Client: The target is a STAS domain-containing protein from Nitrospirota: MNNFSILSKTINGIVIFLPKGYVNDLGAENLEHACEEFLSKEMKKVVINFSEIQYINSIGASIFTGIVQKIAEHNGMLCFTNMKKVHSDVFEMLGITRHVKVFKEEKDAVNFLKESN

The starting design is a 67-residue minibinder: MTDEEWRARLERHLARLKRWLEANGKSPGKIKAVIDKFRELGELSQIDDEAANRQLFELAREMVKLL

The predicted pose of the binder on its target:
């Protein structure tokens, strides 16, 4: 059985999610709900770090469109970090990557968001 | 979760994906192709996640080449 968990941390108004394991419909729904909870508290600067994600299935990937849309509706900013090429290709196919700033490392995304308004 | 409940959730997520693709200017033919394939992969993933994942990555690689 593939396990899924999310570690979250906050730094200066930035929420950083570190999902671990298999991002299926349930895992991605949990991530979306966690994002919505922080957005309701006006934490609109979001980083998703892909370094611990092992697999993303088709429905899990599709749910990221909802995450992108919800953050945009709150005038927030979304960064992805530590993506493997196979995952970035899926998000490119879905048209997600043009709505998200992608960085190689988490620190780069945090620095970008700290300097942004 | 029952099969009926799971399928209803699957179709809800596919409906959201369809609306996203429409809003992002994809043609109706491409949208249908993506939605049909994602339904197949969603169902396959309940039986063989690794096979579904491989097919998803092959689809994405092929679509990027056509961009």
């Amino acid at each position: 059985m593939n396990n899924f968990s999310i570690l979250s941390k906050t730094i200066n108004g930035i929420v950083i999610f570190l999902p671990k394991g298999y991002v299926n419909d349930l895992g991605a729904e949990n991530l979306e709900h966690a994002c919505e909870e922080f957005l309701s508290k006006e934490m609109k600067k979001v980083v998703i770090n892909f370094s611990e994600i092992q697999y993303i299935n088709s429905i899990g990937a599709s749910i990221f469109t909802g995450i992108v849309q919800k953050i945009a509706e709150h005038n927030g900013m979304l960064c992805f970090t530590n993506m493997k090429k196979v995952h970035s290709d899926v998000f490119e196919m879905l048209g997600i990557t043009r709505h998200v700033k992608v960085f190689k490392e988490e620190k780069d995304a945090v620095n970008f968001l700290k300097e942004s308004n | 979760m029952t099969d009926e409940e799971w399928r209803a959730r699957l179709e809800r997520h596919l409906a959201r994906l369809k609306r996203w693709l429409e809003a992002n200017g994809k043609s109706p033919g491409k949208i249908k192709a993506v939605i049909d394939k994602f339904r197949e992969l969603g169902e396959l993933s309940q039986i063989d996640d690794e096979a579904a994942n491989r097919q998803l990555f092959e689809l994405a690689r092929e679509m990027v080449k056509l961009l």

How does it sit?

Consultant: All structures and binding effects here are computed predictions, not laboratory measurements. The binder has three helices. On helix 1, R9 and R16 form salt bridges with acidic target residues, while W20 lies against target T65, V68, I96 and H99. Helix 2 sets F38 against target S58, S62, M93 and L94. Helix 3 runs from target Y22 across V90 to M93.

Client: What does L56S do in helix 3?

Consultant: Predicted affinity falls. Leucine rests against target N57, S58 and V90, whereas serine only grazes that area and is probably too small and polar to fill it. The starting design remains the template, the best so far, on which each variant is built and judged.

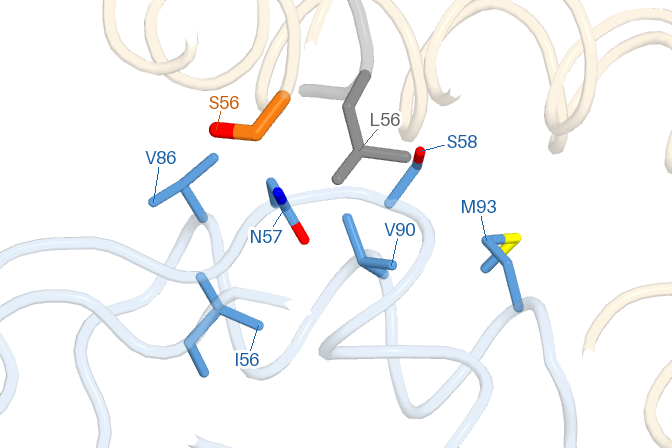
L56S beside target N57, S58 and V90, with the old side chain gray, the new one orange and target residues blue. Only one of the repeated predictions is pictured each time, with dashes for its possible hydrogen bonds; the text goes by what most predictions agree on, which may be fewer bonds.

Client: And K26F, in the loop after helix 1?

Consultant: The modelled interaction gets stronger. Lysine puts a positive charge near target R98, also positive. Phenylalanine instead nestles against target M93, L94, G95 and R98, likely both relieving repulsion and adding packing. K26F joins the template.

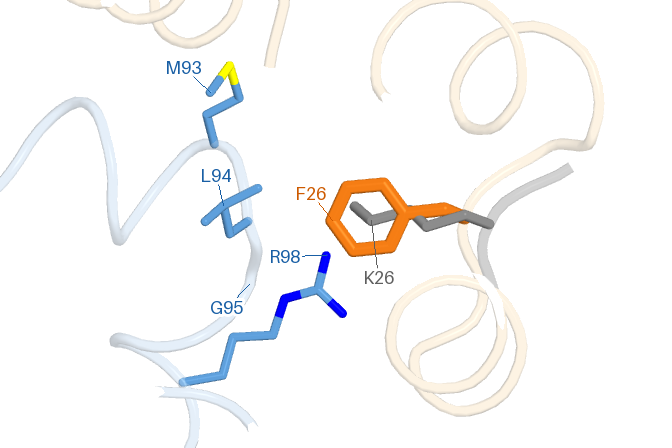
K26F with target M93, L94, G95 and R98.

Client: How about A60T in helix 3?

Consultant: It scores below the template. Both residues touch target D89, V90 and M93, but binder F26 loses contact with target M93, and binder V64 with target E92. The branched threonine may crowd a close fit.

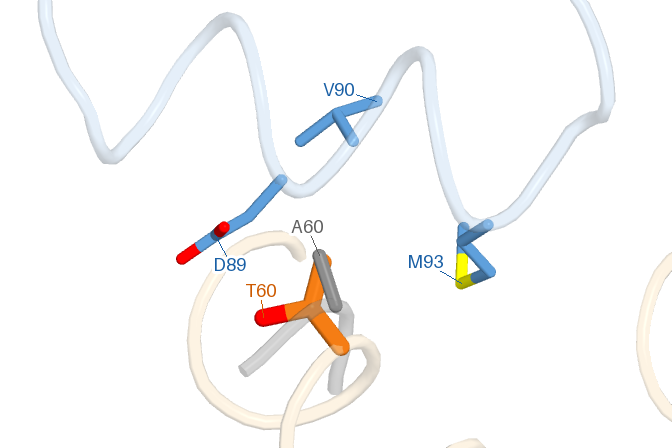
A60T near target D89, V90 and M93.

Client: What about L14M in helix 1?

Consultant: It is predicted to be tolerated, without a gain, so leucine stays. Leucine merely brushes target I59, and methionine target S62, suggesting a peripheral position.

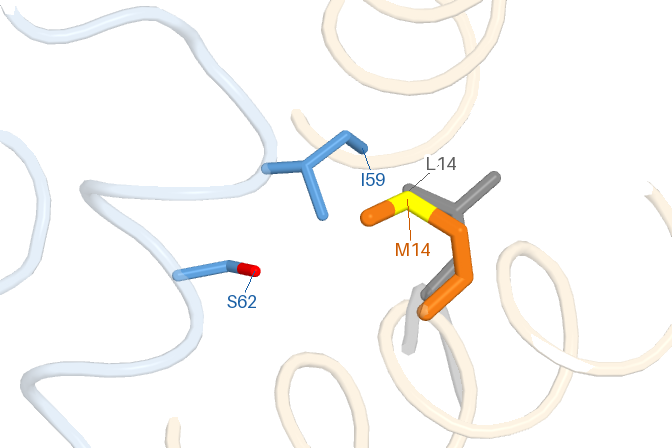
L14M alongside target I59 and S62.

Client: And W20H, on the same helix?

Consultant: Predicted affinity is about unchanged. Histidine gives up tryptophan's contacts with target V68, Q69, I96 and H99, yet still touches target T65 and hydrogen-bonds to the backbone of target L94. Those may be the interactions that matter most. The template keeps W20.

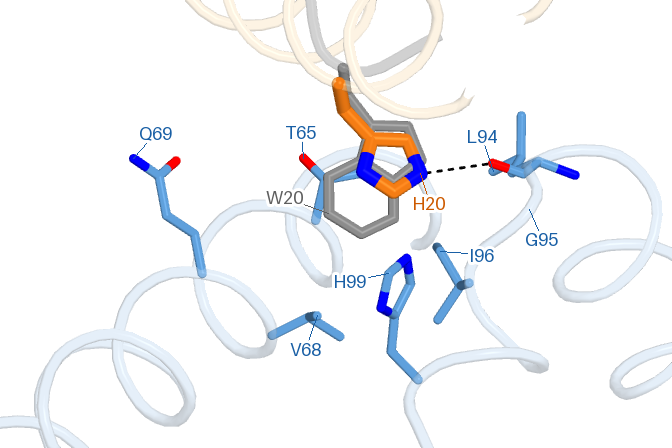
W20H among target T65, V68, Q69, L94, I96 and H99.

Client: What happens with V64I in helix 3?

Consultant: It scores level with the template and is not kept. Either side chain leans on target D89 and E92, so the extra carbon finds no new partner.

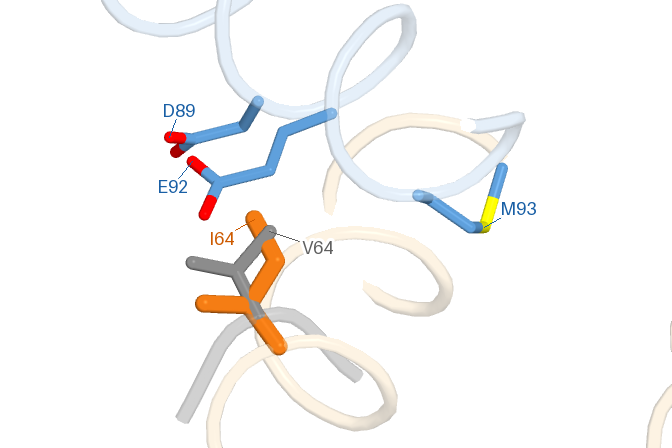
V64I next to target D89 and E92.

Client: How does F38D fare in helix 2?

Consultant: It is predicted to be severely damaging. Aspartate still touches target S58 and hydrogen-bonds to target S62, but the ring's packing against target M93 and L94 disappears. One hydrogen bond probably cannot repay that loss and the cost of burying a charge beside nonpolar residues.

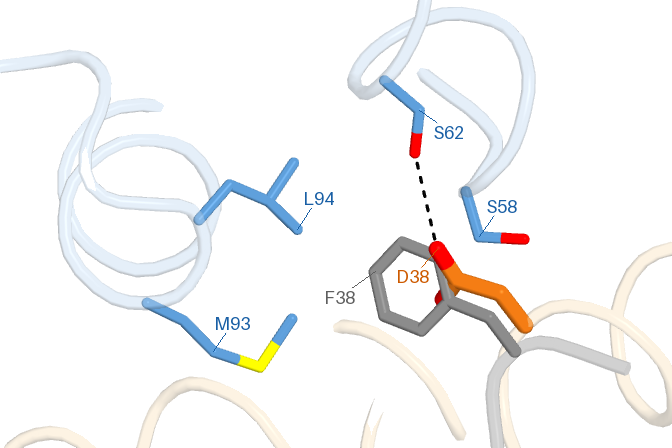
F38D with target S58, S62, M93 and L94.

Client: And H13R in helix 1?

Consultant: The modelled interaction holds steady, so H13 stays. Histidine hydrogen-bonds to target E29, while arginine forms salt bridges with target D25 and E29. However, contact with target I63 goes, as does binder R16's bridge to target E32, perhaps cancelling the gain.

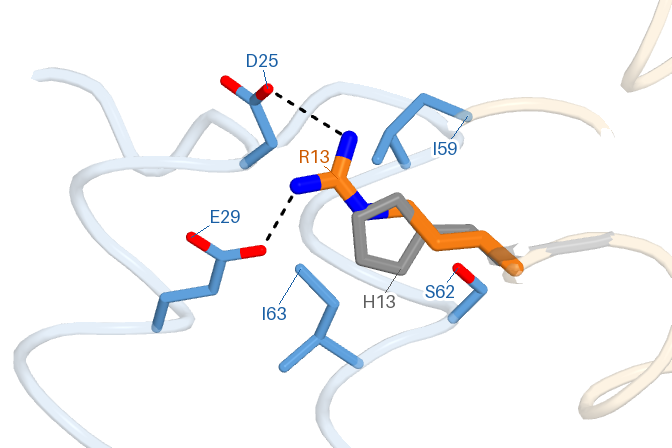
H13R near target D25, E29, I59 and I63.

Client: What does F26Y do in the loop?

Consultant: It is expected neither to help nor to hurt. Tyrosine trades much of phenylalanine's packing for hydrogen bonds to target R98 and the backbone of target M93 and G95. Either aromatic seems to suit the site, and F26 remains.

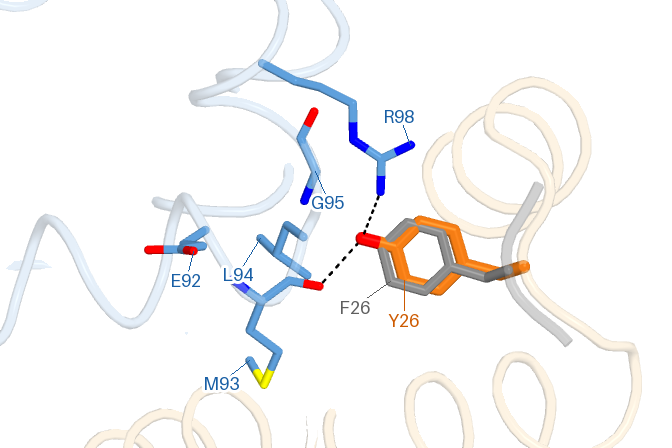
F26Y beside target M93, L94, G95 and R98.

Client: How about W20T in helix 1?

Consultant: Predicted affinity falls sharply. Of tryptophan's partners, threonine retains only target T65. Unlike histidine, it makes no hydrogen bond to the backbone of target L94, probably because it cannot reach.

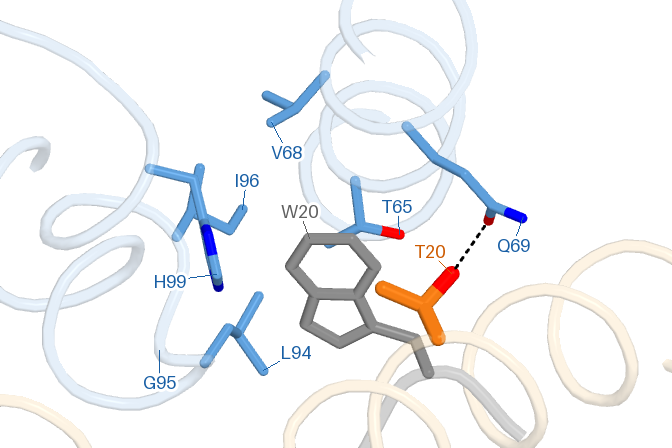
W20T with target T65, V68, L94 and I96.

Client: And N53S in helix 3?

Consultant: This mutation is predicted to be tolerated, but is not carried forward. Serine keeps asparagine's contact with target Y55 and adds a hydrogen bond to the backbone of target I56. Other hydrogen bonds appear, while binder F57 parts from target H87, with no evident net benefit.

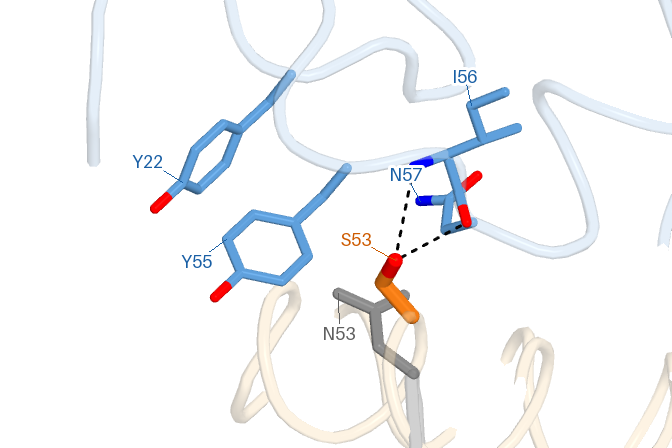
N53S alongside target Y55, I56 and N57.

Client: What about W20Q in helix 1?

Consultant: The modelled interaction gets weaker. Glutamine touches target T65 and hydrogen-bonds to target Q69, but misses the backbone of target L94. Together, the variants here suggest a preference for an aromatic ring that can donate that backbone hydrogen bond.

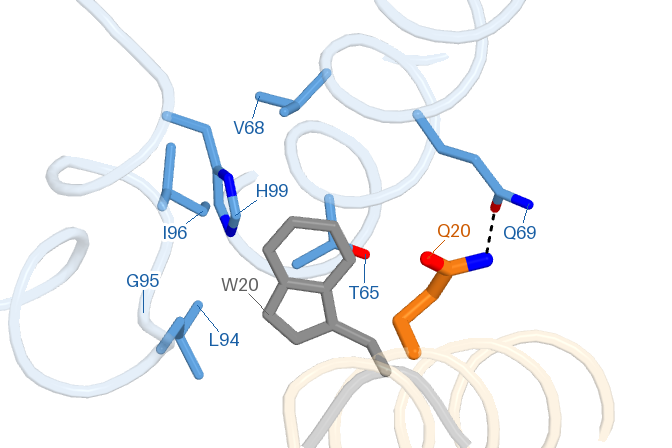
W20Q near target T65, Q69 and L94.

Client: How does L59F fare in helix 3?

Consultant: It scores above the template and is carried forward. Like leucine, phenylalanine presses against target M93, which binder V64 now reaches too. Aromatic rings pair well with methionine, so a fuller fit may explain the gain.

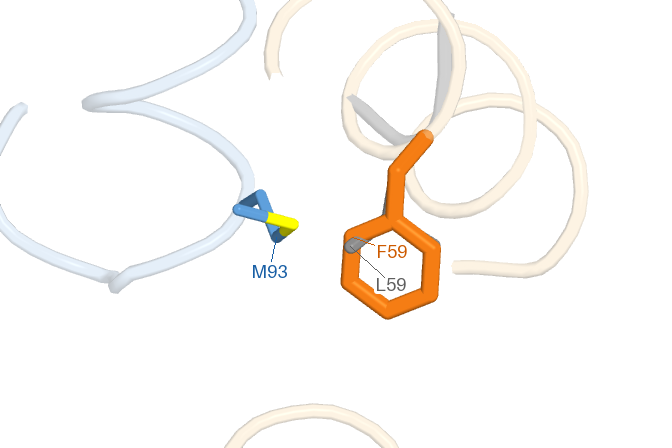
L59F next to target M93.

Client: And K30Y in helix 2?

Consultant: Predicted affinity rises. Lysine has no lasting target contact, whereas tyrosine hydrogen-bonds to the backbone of target M93, its rigid ring plausibly holding the hydroxyl in place. Binder L67 also meets target E92, though binder F26 slips off target M93. K30Y enters the template.

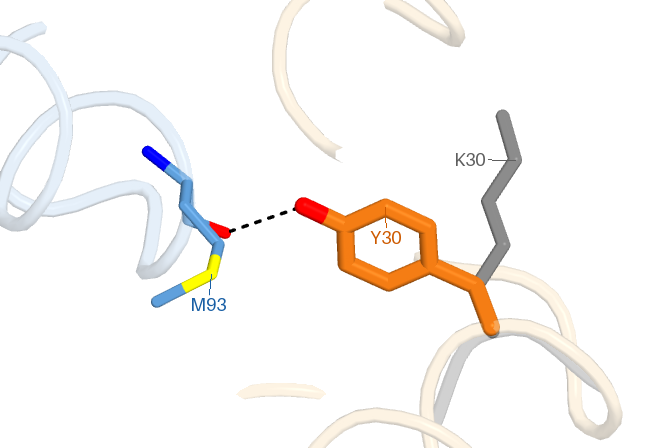
K30Y beside target M93.

Client: What happens with D49V in helix 3?

Consultant: It scores about the same as the template, which keeps D49. Aspartate rests on target Y22, and valine reaches target Y55 as well. The contacts do not clearly explain why that brings no gain.

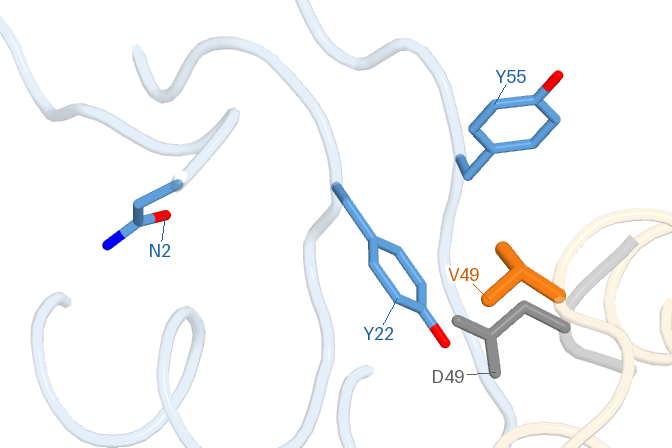
D49V with target Y22 and Y55.

Client: How about W6E in helix 1?

Consultant: Predicted affinity hardly moves, and W6 stays. Tryptophan touches target D25, while glutamate has no consistent partner, so that contact appears to contribute little.

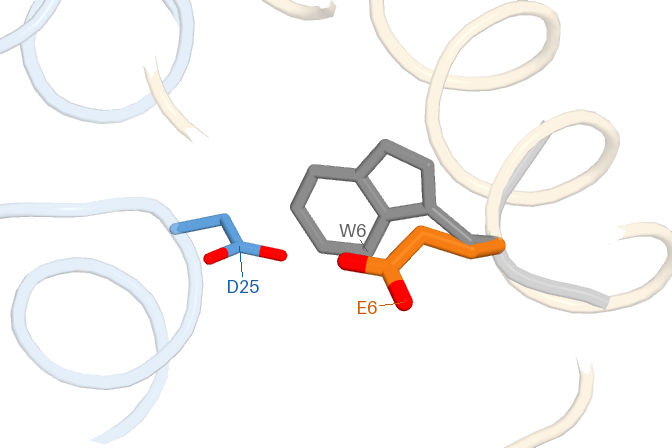
W6E near target D25.

Client: Which design ranks highest overall?

Consultant: K26F/K30Y/L59F, which scores far above the start and has a confidently predicted interface: MTDEEWRARLERHLARLKRWLEANGFSPGYIKAVIDKFRELGELSQIDDEAANRQLFEFAREMVKLL

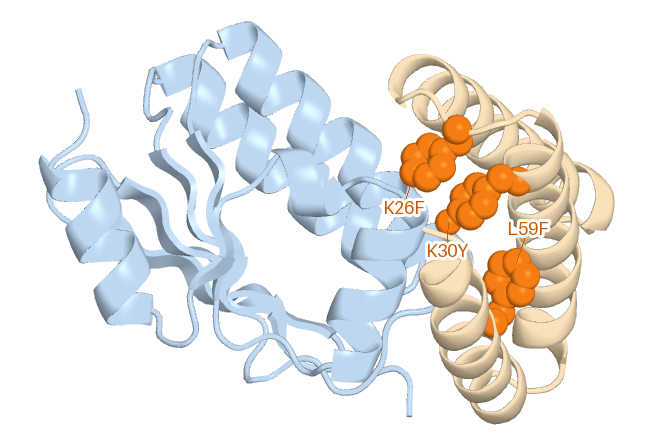
The final complex, with the target pale blue, the binder pale orange and the K26F/K30Y/L59F side chains as orange spheres.

Client: So what does this target want from a binder?

Consultant: The predictions favor aromatic side chains around target M93 and L94: phenylalanine at binder positions 38 and 59, and phenylalanine or tyrosine at 26. They also favor rings that hydrogen-bond to the target backbone there, namely tyrosine at binder position 30 and tryptophan or histidine at 20. Against target V90, they prefer the binder's nonpolar L56 and small A60. The mutations at binder positions 6, 13, 14, 49, 53 and 64 make little difference.

In the binder, the predictions argue against lysine at 26 near target R98, aspartate at 38, serine at 56, threonine at 60, and threonine or glutamine at 20.